Interviewer: The target is the bacterial flagellar assembly factor FliW: MLDLETNYTDQNFAGITMPKAEEVSNNVITLKTRFGVMEIDRDKTIKLPQGIVGFSEYKEYGLSVPSHALLDGYMLLQSVDEADLTFILKPYDLSSGEIEDKDLAGAMNQYAIAPENLAIMLVTTLRQTPDSIQKTVNLRAPVFIDTEKKQAWQHILNSEKYNVRHPVH

The starting minibinder is: MKELAKKVLKQFIKDFAEEIGVKDEEELKEDFYQVGQLIDFSKKKIEQGKFEEVIKDLKAIHKIELGVPLDPDKN

Designer: Every structure here, and every gain, loss or lack of change, is computed rather than measured.

Interviewer: What does D31->E + K50->H do to the binder?

Designer: The pair is predicted to diminish binding. D31, on helix 2, only grazes target L126, R127 and Q128, and loop residue K50 just brushes target E57. The variant cannot be placed reliably on FliW, so contacts don't explain the loss. The starting design remains our reference, the best so far.

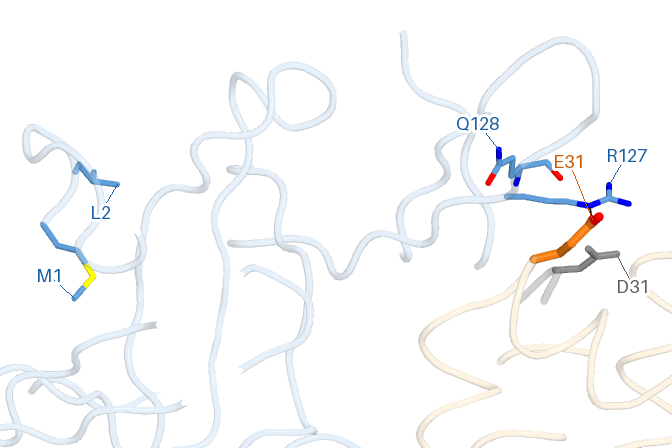
Binder D31->E near target M1, L2, R127 and Q128, with the old side chain gray, the new one orange and target residues blue. Each close-up shows one of several predicted models, with close polar atoms joined by dashes; a bond that most other predictions lack is treated as absent in the text.

Interviewer: And D31->H + Q37->I?

Designer: Predicted binding stays about level. H31 makes a hydrogen bond to the backbone of target Q128, while I37 on helix 3, like the glutamine before it, only skims target F55, D84 and L85. Neither mutation is kept.

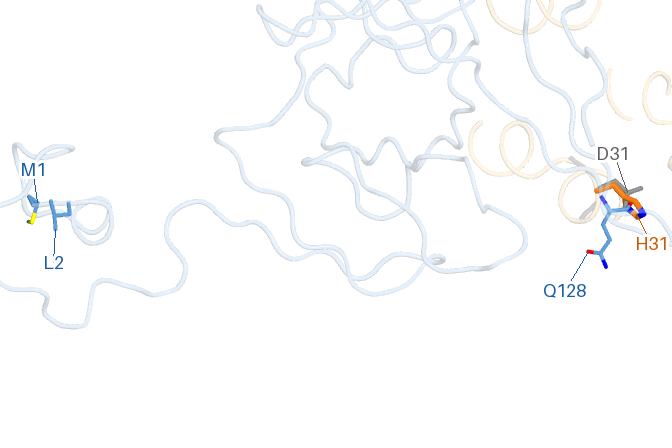
Binder D31->H beside target M1, L2 and Q128.

Interviewer: What about I20->T, on helix 1?

Designer: It is expected to make little difference. I20 hardly reaches target R127, whereas T20 forms a backbone hydrogen bond with it. Binder D31 gains a salt bridge to the same arginine, but binder I61 loses its packing against target G54. These shifts may cancel, and the reference stands.

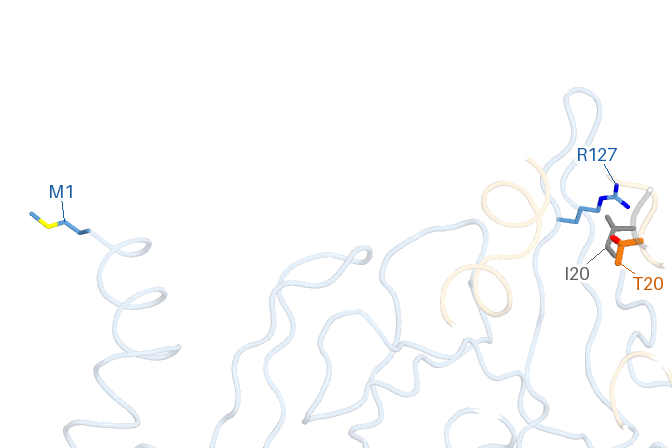
Binder I20->T with target M1 and R127.

Interviewer: How does E30->R + Y33->V fare?

Designer: The step is predicted to be neutral, so it isn't kept. Binder position 30 goes from grazing target M1 and L2 to having no lasting contact. On helix 3, Y33 lies against target R34 and hydrogen-bonds to the backbone of target T86, while valine only brushes R34. Binder F32 gains packing against target R165, which may compensate.

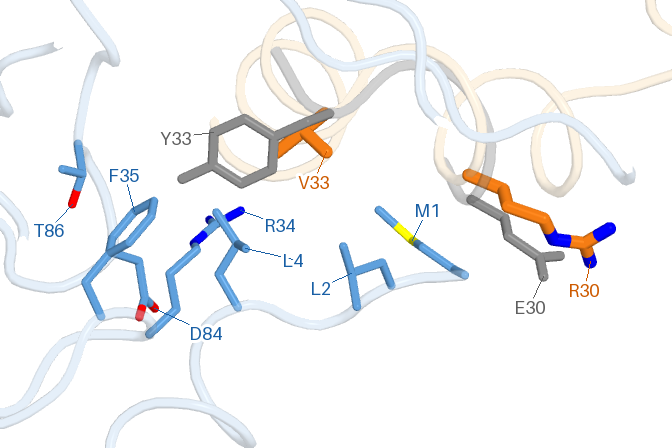
Binder E30->R + Y33->V among target M1, L2, L4, R34, F35, D84 and T86.

Interviewer: What happens with D57->K, on helix 4?

Designer: It is expected to hurt badly. Binder D57 rests against target G54 and hydrogen-bonds to target S56. The lysine variant has no dependable bound structure, but a long, positive side chain probably cannot replace a short hydrogen-bond acceptor against this loop. The aspartate stays.

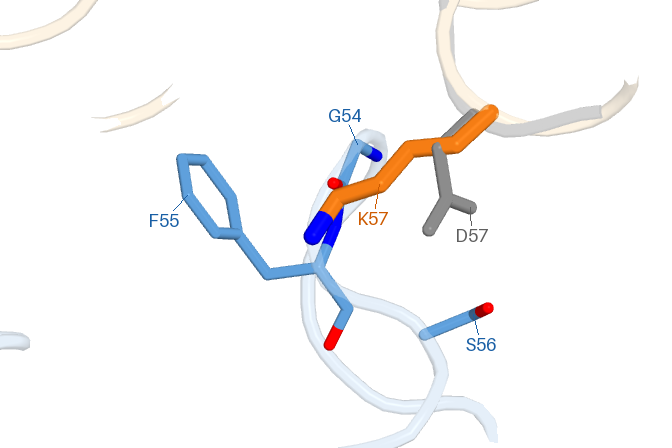
Binder D57->K laid onto the reference's pose, with target G54, F55 and S56.

Interviewer: And F41->Y + E53->K?

Designer: Together they are predicted to diminish binding. F41, on helix 3, nestles among target F55, E82, D84 and L85, and binder E53 sits near the like charge of target E57. Lysine might relieve that repulsion, while tyrosine's hydroxyl might be hard to accommodate. With no trustworthy model of the complex, and both changed at once, neither can be blamed. Both are dropped.

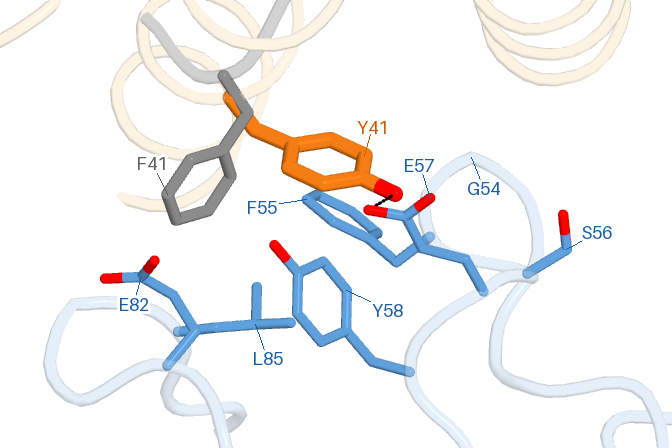
Binder F41->Y with target G54, F55, S56, E57, Y58, E82 and L85.

Interviewer: What does D31->I do by itself?

Designer: It is expected to hurt, so the reference is unchanged. The aspartate's faint contacts with target L126, R127 and Q128 don't explain this, and the variant's placement is uncertain. A greasy side chain may be ill suited beside the target's arginine and glutamine.

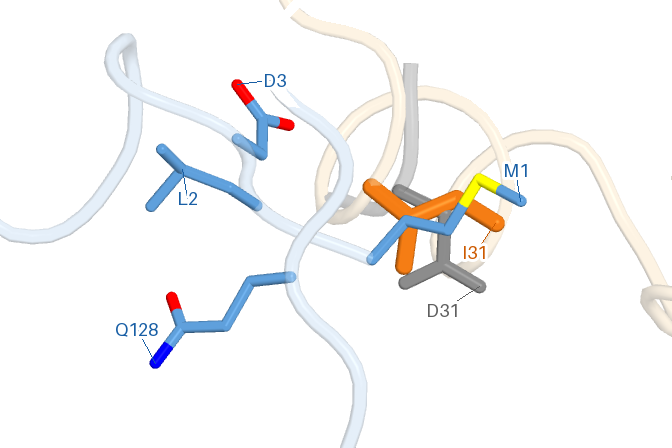
Binder D31->I laid onto the reference's pose, with target M1, L2, D3 and Q128.

Interviewer: What about I61->Y, on helix 4?

Designer: This is predicted to boost binding greatly. Tyrosine covers the same target residues as isoleucine, V53 and G54. Glycine has no side chain, so a flat ring may fit especially well over its exposed backbone. Elsewhere, binder D57 adds a hydrogen bond to the backbone of target S56, and binder D31 gains a salt bridge to target R127. This variant becomes the reference.

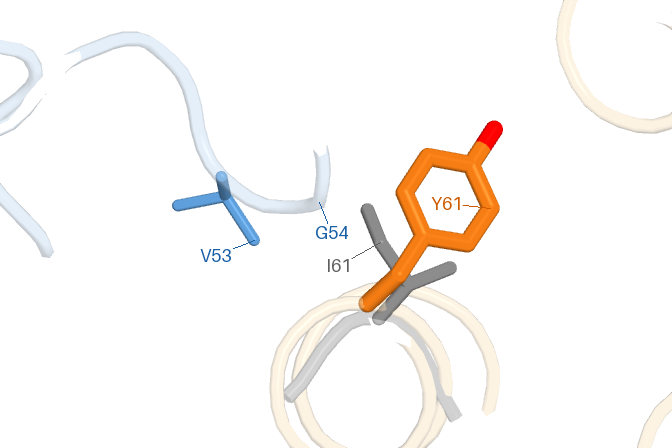
Binder I61->Y against target V53 and G54.

Interviewer: From there, how does F41->K do?

Designer: It is expected to hurt a great deal. The phenylalanine contacts target F55, Y58, E82, D84 and L85. Lysine still reaches F55, Y58 and L85 and forms a salt bridge with D84, but binder Q34 comes away from target F55. The ion pair apparently doesn't repay the cost of putting a charge among hydrophobic groups, and the mutation is discarded.

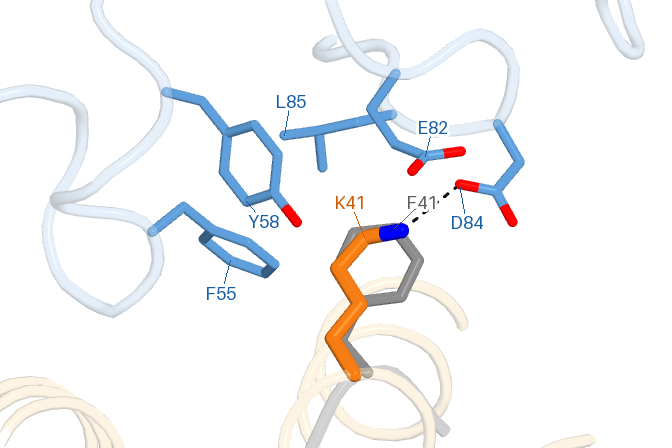
Binder F41->K amid target F55, Y58, E82, D84 and L85.

Interviewer: And K29->Q + L38->F?

Designer: That step is predicted to diminish binding sharply and isn't kept. Neither residue at binder position 29, on helix 2, holds a contact with FliW. L38, on helix 3, sits against target F55, and phenylalanine extends to target G54 too. Binder F32 and Y33 gain contacts, but binder I20 and D31 lose their packing and salt bridge with target R127, and binder Q34 leaves F55. The larger ring may be shifting the interface, though the pair doesn't isolate it.

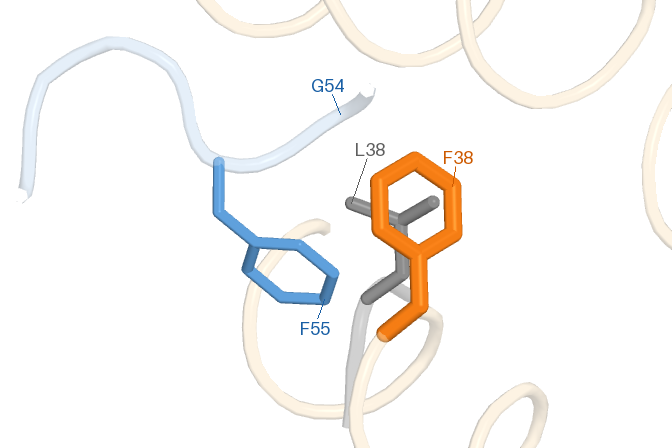
Binder L38->F beside target G54 and F55.

Interviewer: What does L38->Y do alone?

Designer: It too is expected to hurt severely, so leucine stays. Tyrosine lies against target G54 and F55 and hydrogen-bonds to the backbone of target V53, while binder Y33 and Q37 gain hydrogen bonds to the backbone of target T86. Yet binder Q34 again leaves F55, and salt bridges break between binder D31 and target R127 and between binder K50 and target E57. Both aromatic variants suggest that a ring here is too bulky, whatever bonds it adds.

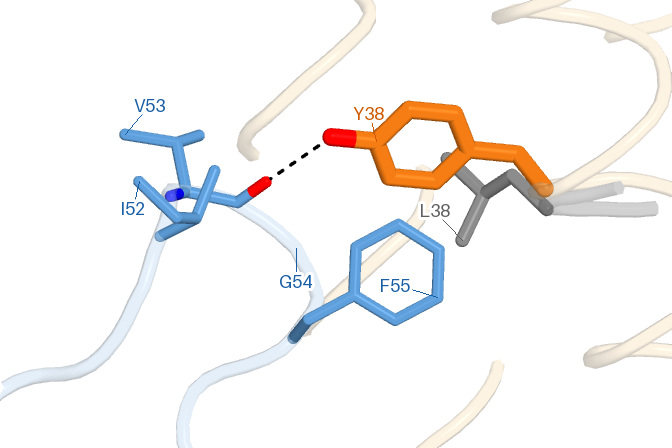
Binder L38->Y with target I52, V53, G54 and F55.

Interviewer: How about Q37->I + E53->H?

Designer: The pair is expected to help. Binder E53 presses against target E57, acid against acid, whereas histidine keeps the packing and adds a hydrogen bond, although binder K50 loses its salt bridge there. Binder Q37 grazes target D84, and isoleucine lightly touches target F55 and L85 as well. Relief of repulsion is a plausible cause, but neither mutation is tested alone. Both enter the reference.

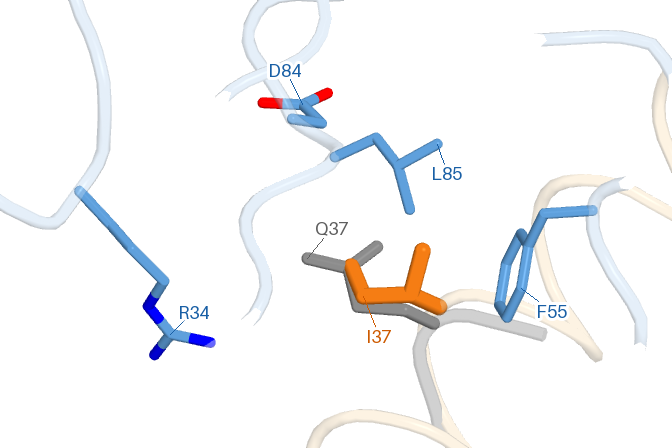
Binder Q37->I near target R34, F55, D84 and L85.

Interviewer: What comes of I20->D + Q34->W?

Designer: These are predicted to diminish binding. In this reference, binder I20 has both packing and a backbone hydrogen bond with target R127, which aspartate scarcely reaches. On helix 3, Q34 leans on target F87, and tryptophan adds target T86 and T125, plus a hydrogen bond to the backbone of target T124. The loss at R127 may outweigh those gains, or the tryptophan may itself fit poorly. Neither is carried forward.

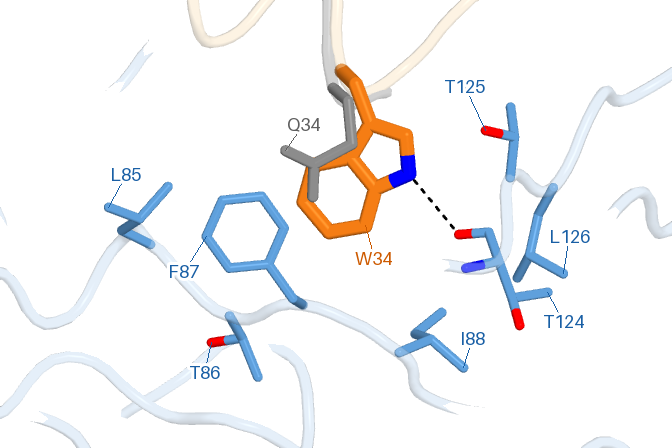
Binder Q34->W among target L85, T86, F87, I88, T124, T125 and L126.

Interviewer: And Y33->S?

Designer: No real change in binding is predicted. Tyrosine lies against target R34 and serine only brushes it. As with the earlier valine, this suggests the ring contributes little. The reference keeps Y33.

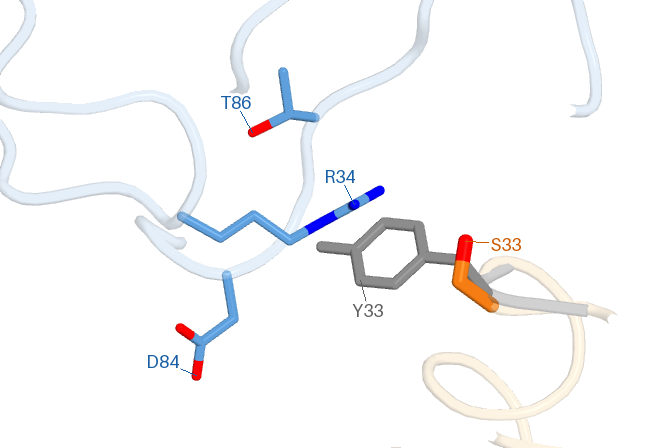
Binder Y33->S with target R34, D84 and T86.

Interviewer: What about F41->L + I64->L?

Designer: This step is predicted to boost binding. Binder L41 keeps target F55, Y58 and E82 but gives up D84 and L85. On helix 4, L64 retains isoleucine's contacts with target V53 and I156 and also reaches A141 and V164. Binder K44 gains a salt bridge to target E82, binder D57 settles against target S56, and binder Y61 trades target V53 for F55. The leucines may let both helices seat more snugly, though their effects can't be separated. Both join the reference.

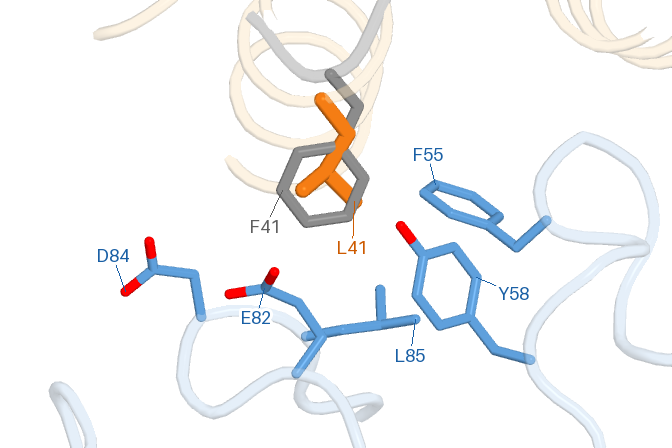
Binder F41->L amid target F55, Y58, E82, D84 and L85.

Interviewer: Which design is best overall?

Designer: The one carrying Q37->I + F41->L + E53->H + I61->Y + I64->L. It is predicted to bind far better than the start, and its interface is modelled with confidence.

Its sequence is: MKELAKKVLKQFIKDFAEEIGVKDEEELKEDFYQVGILIDLSKKKIEQGKFEHVIKDLKAYHKLELGVPLDPDKN

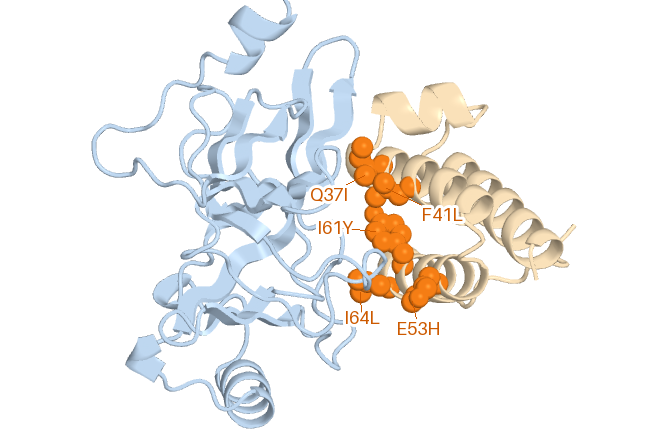
The whole final complex, with the target pale blue, the binder pale orange and side chains that differ from the start as orange spheres.

Interviewer: So what does FliW want from a binder?

Designer: The predictions favor a close fit of binder helices 3 and 4 around the target loop from V53 to Y58. On helix 4, that means tyrosine at 61 over target G54 and F55, and aspartate at 57 to hydrogen-bond with target S56. On helix 3, it means leucine at 38 and a hydrophobic residue at 41, both against target F55. Leucines at binder 41 and 64 are favored as a pair, as is isoleucine at 37 with histidine at 53, which replaces an acid facing target E57.

Around that core, the model places salt bridges from binder E19 and E65 to target R165, and from binder D31, K44 and K45 to target R127, E82 and E57, respectively. Binder position 33 appears to tolerate smaller residues. The predictions disfavor lysine at binder 41 or 57, aromatic rings at 38 and isoleucine at 31, and they suggest that an added hydrogen bond or salt bridge won't make up for disturbed packing around target F55.